# Mutations in a minibinder against a DUF732 domain-containing protein

The site on this DUF732 domain-containing protein posed a problem of mixed chemistry. Its helices displayed alanines and branched hydrophobic residues alongside serine, glutamine, glutamates and a lysine. A binder had to cover the nonpolar surface while leaving the polar groups either paired or open to water.

Target sequence: MKPTMRAGLIVTAAIVLTTAAPAGTAAASEAGFLARLGVDYGYQLNAESIPAALEAGRILCDEMRAGTPRDKLTASVYQAIPGVTQDQAGGMVFAAHTELCPETGGFDAPV

Starting binder, 78 residues: MLEKLVNQLKDIPANVPLPIPADVKLFRFLLLALIRVEKIKDEPSEKKKRRKEKRLEKDIRRFYKKHMPFIRKWAASQ

Co-folded model of the target and the binder:
Amino acid sequence: MKPTMRAGLIVTAAIVLTTAAPAGTAAASEAGFLARLGVDYGYQLNAESIPAALEAGRILCDEMRAGTPRDKLTASVYQAIPGVTQDQAGGMVFAAHTELCPETGGFDAPV
Amino acid sequence: MLEKLVNQLKDIPANVPLPIPADVKLFRFLLLALIRVEKIKDEPSEKKKRRKEKRLEKDIRRFYKKHMPFIRKWAASQ
């Protein structure tokens, strides 16, 4: 929609959304991360495991921002979570990249 | 040595009923420690590799000492 003179346009895009991710934006990204884990990779998430999954997502993003290779992160997730498959472990790294830190380099980035 | 300590850390059961803050802290530490293990595998300098292994061993022992009283108390209450 072109910027019509509708009253809510500028107010809705207010400065709140341009600063460090507002709580609503952060919750949407976290919800997307958890949804990928459950729907795409078969993780069984509940009230006890969701905080741990979110913490893992934050750790994985911090490591990717620091340049840690994704195969090492996948190997670490595989060892840290009993019973996960390699696909599930790689899926957690991918889900974190895609939903929590898309600014980190993609899998196809040449080195 | 380092492998043994990492295995001991992984033997703190992920499904032991810990208070959620302690369970998150355990998982956080385990994942970070395992990432450090993977990075150490690629260290080409044997001197640096050994130094990093010793520091990680120290951190794992400190983490274990810090949380062992809680784990023992919980296990005893089962």
């Amino acid at each position: 929609m072109k910027p019509t003179m509708r009253a809510g346009l500028i107010v809705t895009a207010a400065i709140v959304l341009t600063t460090a991710a507002p709580a609503g934006t952060a919750a949407a990204s976290e919800a997307g991360f958890l949804a990928r884990l459950g729907v795409d990779y078969g993780y069984q998430l509940n009230a006890e495991s969701i905080p741990a999954a979110l913490e893992a997502g934050r750790i994985l993003c911090d490591e990717m921002r620091a340049g840690t290779p994704r195969d090492k992160l996948t190997a670490s997730v595989y060892q840290a979570i009993p019973g996960v498959t390699q696909d599930q472990a790689g899926g957690m790294v991918f889900a974190a990249h895609t939903e929590l830190c898309p600014e980190t380099g993609g899998f196809d980035a040449p080195v | 040595m380092l492998e043994k300590l990492v295995n001991q850390l992984k033997d703190i059961p992920a499904n032991v009923p810990l208070p959620i803050p302690a369970d998150v802290k355990l998982f956080r530490f385990l994942l970070l420690a395992l990432i450090r293990v993977e990075k150490i595998k690629d260290e080409p300098s044997e001197k640096k590799k050994r130094r990093k292994e010793k520091r990680l061993e120290k951190d794992i022992r400190r983490f274990y000492k810090k949380h062992m009283p809680f784990i023992r108390k919980w296990a005893a209450s089962q």

All structures and effects on binding described here were computed predictions, not measurements. Each variant was built on and compared with the parent sequence, meaning the best design up to that point.

## p.Glu38Ser

Introducing p.Glu38Ser was predicted to lower binding to the target. Glu38, on the binder's second helix, had rested against target Lys72 and Ala75 and made a backbone hydrogen bond to Lys72. Serine still touched Lys72 but lost both the bond and the Ala75 contact, probably covering too little surface. A new contact between binder Lys10 and target Gln79 did not compensate, and the mutation was dropped.

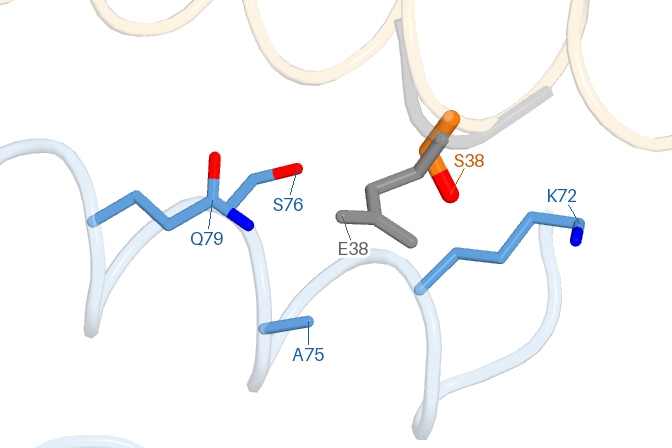
Binder mutation p.Glu38Ser, with the old side chain in gray, the new one in orange, and target Lys72, Ala75, Ser76 and Gln79 in blue. The close-ups each come from a single predicted structure, whose polar contacts are dashed; the text goes by what most predictions agree on, which may be fewer bonds.

## p.Glu38Gln

In this binder, p.Glu38Gln did not appreciably alter predicted binding. Glutamine also lost the hydrogen bond but stayed against both target Lys72 and Ala75, while binder Phe27 lost contact with target Ala80. Set beside serine, this suggested that reach mattered more than negative charge at position 38. The parent sequence was retained.

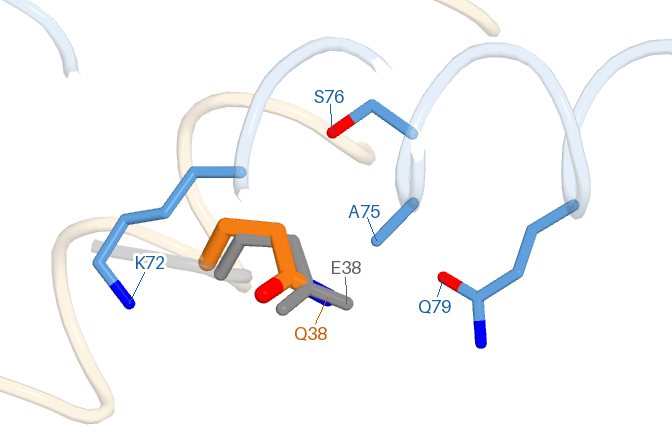
Binder mutation p.Glu38Gln beside target Lys72, Ala75, Ser76 and Gln79.

## p.Ile35Thr

The model suggested that p.Ile35Thr left affinity for the target lower than before. Ile35, on the binder's second helix, had packed against target Glu63 and Leu73, with a backbone hydrogen bond to Ser76. The variant could not be placed reliably on the target and was discarded. Threonine's smaller, more polar side chain presumably made a poorer partner for Leu73.

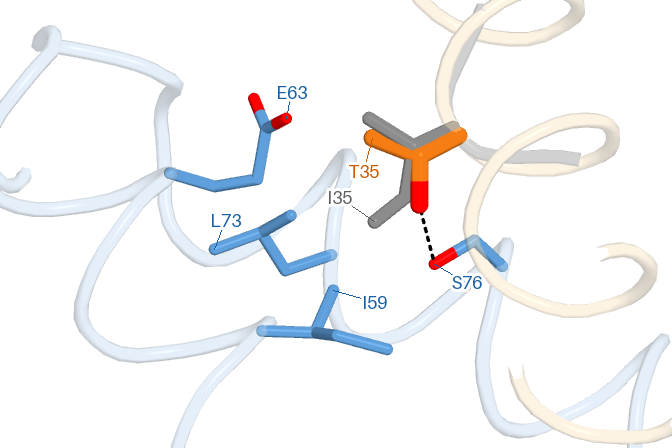
Binder mutation p.Ile35Thr with target Ile59, Glu63, Leu73 and Ser76.

## p.Arg28Lys/p.Leu31Ile

Introducing p.Arg28Lys/p.Leu31Ile into the second helix lowered computed binding. Lysine preserved the arginine's salt bridge to target Glu55 and its packing against Glu55 and Ile59, but brought its positive charge near target Arg58. Binder Leu31 had nestled among target Ala56, Ile59, Ser76 and Val77, whereas isoleucine reached only Ile59 and Ala80. Binder Phe27 also lost its Ala80 contact. Charge repulsion, the altered branching or both could have been responsible, and neither mutation was kept.

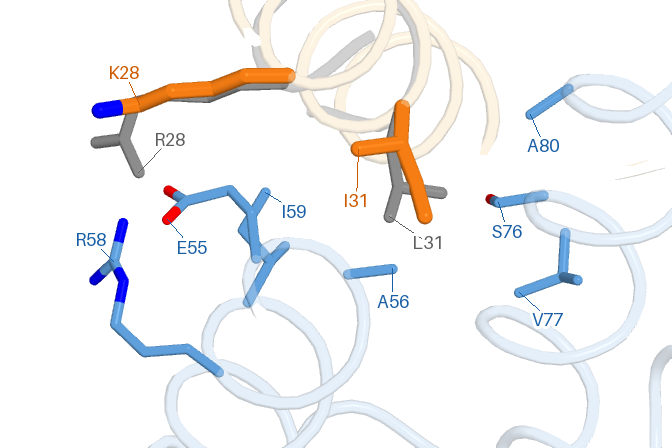
Binder mutations p.Arg28Lys/p.Leu31Ile among target Glu55, Ala56, Arg58, Ile59, Ser76, Val77 and Ala80.

## p.Leu30Val/p.Ile35Ser

In this binder, p.Leu30Val/p.Ile35Ser sharply reduced predicted binding. Binder Leu30 had covered target Ala80, and Ile35 had lain against target Glu63 and Leu73. With both side chains shortened, no dependable binding arrangement emerged, and the pair was dropped. Lost nonpolar packing at position 35 would agree with the threonine result, although the valine's share was unknown.

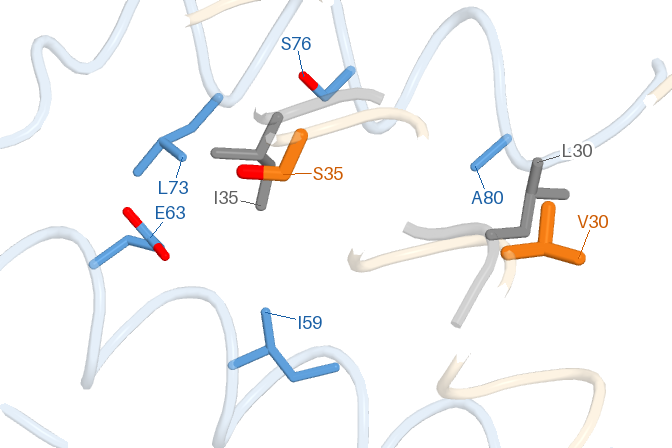
Binder mutations p.Leu30Val/p.Ile35Ser overlaid on the parent's pose, with target Ile59, Glu63, Leu73, Ser76 and Ala80.

## p.Leu31Tyr

The model suggested that p.Leu31Tyr left affinity far lower than before. The leucine had fitted between target Ala56, Ile59, Ser76 and Val77, while the variant's position on the target was uncertain. That space was probably too tight for a rigid ring tipped with a hydroxyl. Leucine stayed in the parent sequence.

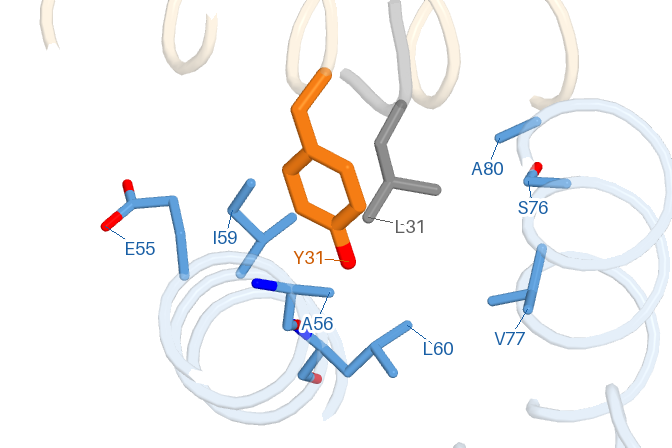
Binder mutation p.Leu31Tyr overlaid on the parent's pose, with target residues including Ala56, Ile59, Ser76 and Val77.

## p.Leu32Lys/p.Leu34Ala

Introducing p.Leu32Lys/p.Leu34Ala was predicted to leave binding essentially intact. Binder Lys32 touched target Ile59 as leucine had, plausibly through its hydrocarbon stem. Binder Ala34 kept the packing and backbone hydrogen bond with target Ser76 but no longer reached Gln79 or Ala80.

Elsewhere, binder Leu30 lost target Ala80, while binder Pro19 and Leu31 gained contacts with target Gln44 and Leu60, respectively. These two second-helix positions seemed tolerant, though the gains may have masked a cost. The parent sequence did not change.

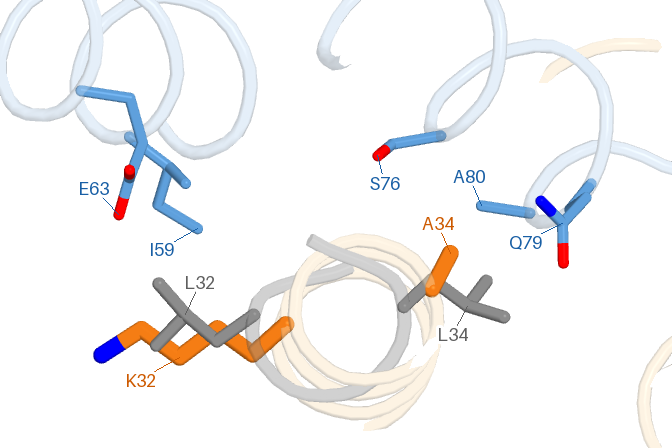
Binder mutations p.Leu32Lys/p.Leu34Ala with target Ile59, Glu63, Ser76, Gln79 and Ala80.

## p.Glu46Lys

In this binder, p.Glu46Lys made little difference to modelled binding. Position 46 lay on the binder's third helix, where neither side chain engaged the target consistently. That probably explained why a charge reversal was tolerated. It was not carried forward.

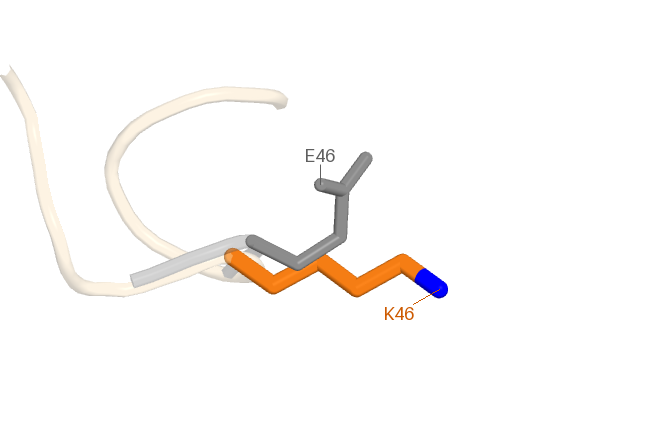
Binder mutation p.Glu46Lys, with no target residue near enough to draw.

## p.Ala14Ile/p.Ile35His

The model put the affinity of p.Ala14Ile/p.Ile35His far below that of the parent sequence. Ala14, on the binder's first helix, had only grazed target Pro82, whereas Ile35 had engaged target Glu63, Leu73 and Ser76. The variant gave no trustworthy complex and was set aside. A polar histidine ring may have fitted poorly at position 35, but added bulk at position 14 could also have contributed.

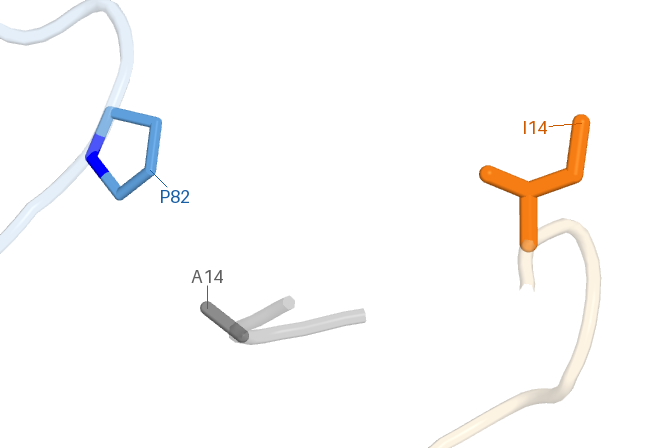
Binder mutation p.Ala14Ile overlaid on the parent's pose, near target Pro82.

## p.Arg28Met

Introducing p.Arg28Met greatly lowered predicted binding. Binder Arg28 had formed a salt bridge with target Glu55 and lain against Ile59. The methionine variant could not be positioned with confidence and was dropped. Because methionine offers a long side chain without a charge, the missing ion pair was a likely cause.

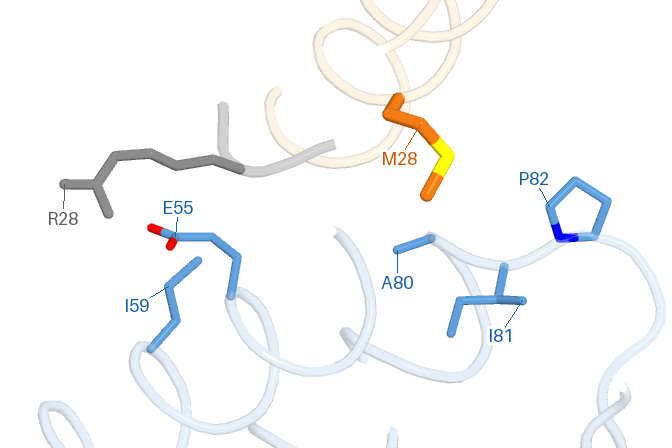
Binder mutation p.Arg28Met overlaid on the parent's pose, with target Glu55, Ile59, Ala80, Ile81 and Pro82.

## p.Asp23Phe/p.Val24Thr

In this binder, p.Asp23Phe/p.Val24Thr strongly boosted predicted binding. Early in the binder's second helix, Asp23 had merely brushed target Glu48, whereas phenylalanine settled against target Ala52. Binder Val24 had touched target Pro51, Ala52 and Glu55, of which threonine retained only Pro51. The binder shifted on the target, and its Arg28 stopped packing against Glu55 while keeping the salt bridge.

Replacing an acid near a glutamate with a ring that covered nonpolar surface was a plausible source of the gain, but neither mutation was tested alone. This variant became the parent sequence.

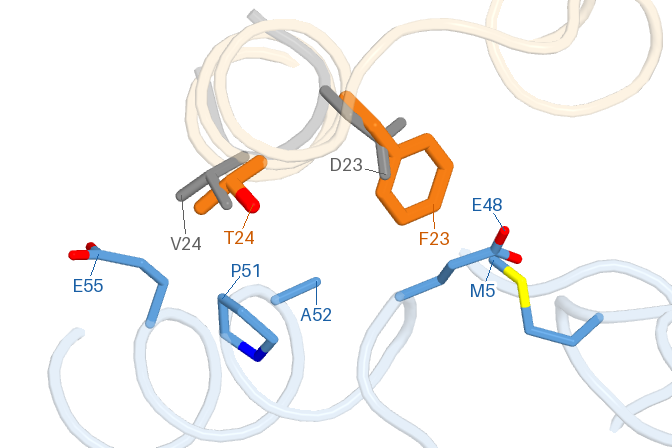
Binder mutations p.Asp23Phe/p.Val24Thr with target Met5, Glu48, Pro51, Ala52 and Glu55.

## p.Phe23Trp

The model suggested that p.Phe23Trp left affinity lower than in the new parent sequence. Where phenylalanine had packed against target Ala52, tryptophan made only glancing contact with Glu48 and Ala52. The larger ring apparently could not seat as well, and phenylalanine was retained.

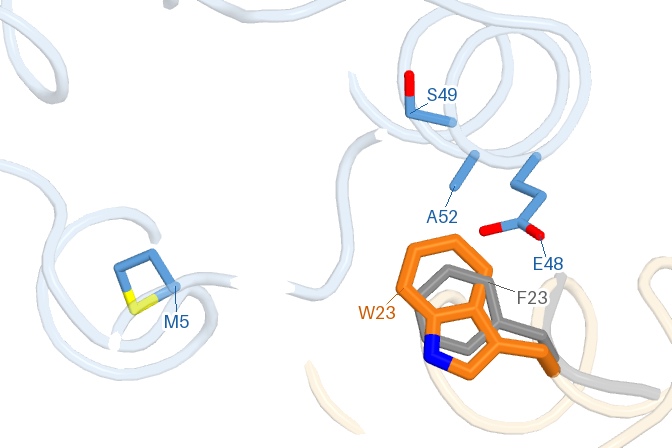
Binder mutation p.Phe23Trp with target Met5, Glu48, Ser49 and Ala52.

## p.Pro17Asp

Introducing p.Pro17Asp was predicted to raise binding to the target. Position 17 sat in the loop between the binder's first two helices, and neither residue made lasting contact with the target, so the contacts did not explain the gain. An effect on loop shape was one possibility. The mutation joined p.Asp23Phe/p.Val24Thr in the parent sequence.

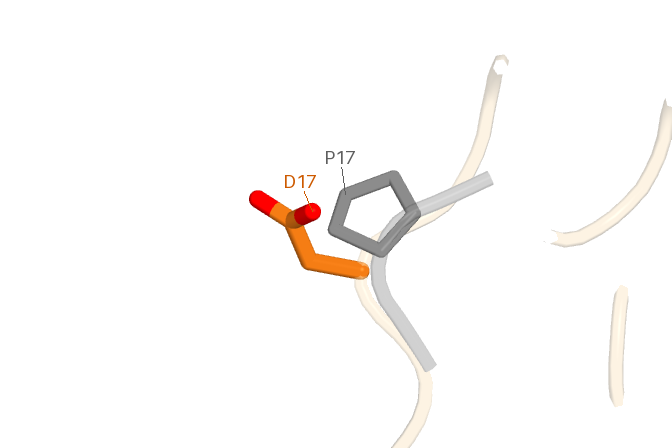
Binder mutation p.Pro17Asp, with no target residue near enough to draw.

## p.Leu31His/p.Glu38Asp

In this binder, p.Leu31His/p.Glu38Asp severely reduced computed binding. Binder Leu31 had still been seated among target Ala56, Ile59, Ser76 and Val77, with Glu38 against target Lys72 and Ala75. No reliable placement was found for the variant, and it was discarded. A polar ring in a largely nonpolar hollow and a shorter reach at position 38 were both plausible causes, but their effects could not be separated.

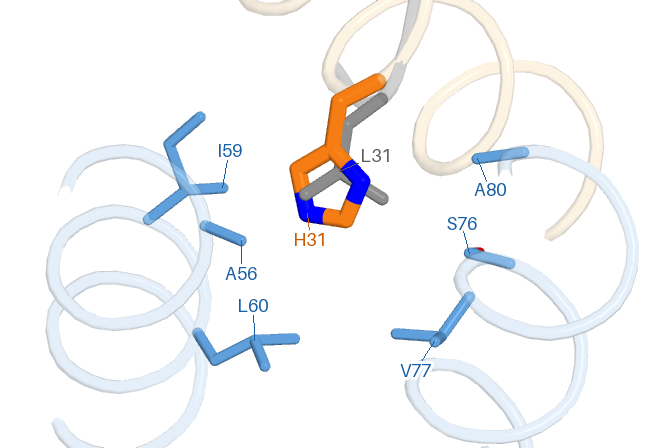
Binder mutation p.Leu31His overlaid on the parent's pose, with target residues including Ala56, Ile59, Ser76 and Val77.

## p.Lys73Ala

The model suggested that p.Lys73Ala left affinity about where it was. Neither lysine nor alanine at this position on the binder's third helix made persistent contact with the target, so there was presumably little to lose. The parent sequence was kept.

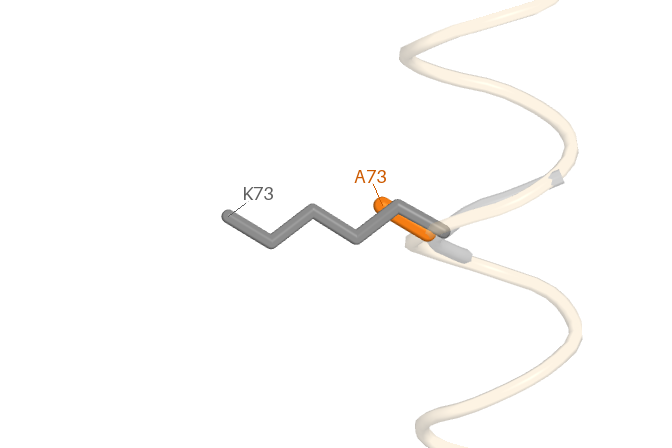
Binder mutation p.Lys73Ala, with no target residue near enough to draw.

## p.Lys10Ile/p.Leu34Val

Introducing p.Lys10Ile/p.Leu34Val left predicted binding roughly intact. Lys10, on the binder's first helix, had leaned on target Gln79 and hydrogen-bonded to its backbone, while isoleucine touched target Pro82 instead. Binder Val34 kept the leucine's packing against target Ser76, Gln79 and Ala80 but lost the backbone hydrogen bond to Ser76. Binder Glu38 traded contact with target Lys72 for Ser76. These exchanges were apparently minor or balanced, and neither mutation was adopted.

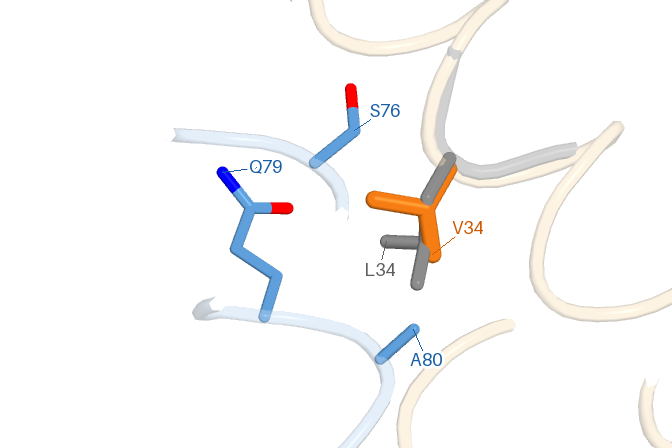
Binder mutation p.Leu34Val with target Ser76, Gln79 and Ala80.

## The resulting design

The best design overall carried p.Pro17Asp/p.Asp23Phe/p.Val24Thr. It was predicted to bind far better than the starting binder, and its interface was modelled with confidence.

Final sequence: MLEKLVNQLKDIPANVDLPIPAFTKLFRFLLLALIRVEKIKDEPSEKKKRRKEKRLEKDIRRFYKKHMPFIRKWAASQ

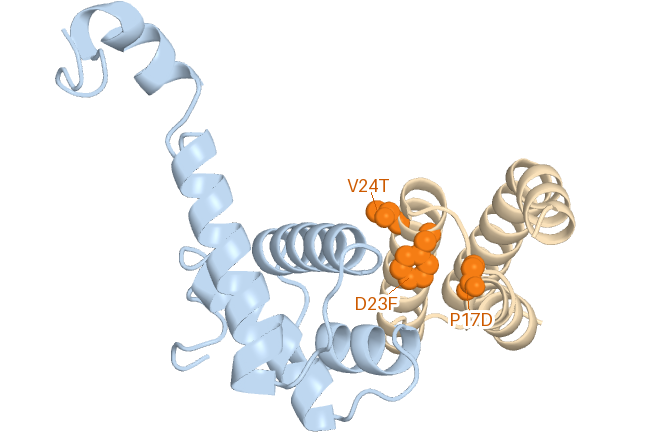
The whole final complex, with the target in pale blue, the binder in pale orange, and side chains that differ from the start as orange spheres.

## What the predictions favored

The binder's second helix carried the interface. At its center, the predictions favored aliphatic side chains of matching shape: Leu31 among target Ala56, Ile59, Ser76 and Val77, and Ile35 against target Glu63 and Leu73. They also favored the positive Arg28 opposite target Glu55, and a side chain as long as glutamate or glutamine at position 38. Near target Pro51 and Ala52, they preferred binder Phe23 together with Thr24, and Asp17 helped from the preceding loop for unclear reasons.

Binder Phe27 covered target Ala52, Ala56, Ala80 and Ile81, while binder Lys39 and Asp42 formed salt bridges with target Glu63 and Lys72, respectively, although none of these was varied. Binder positions 10, 32, 34, 46 and 73 tolerated the substitutions tried.

The predictions argued against rings at binder position 31, small or polar residues at 35, loss of the charge at 28, shortening at 38 and enlargement to tryptophan at 23.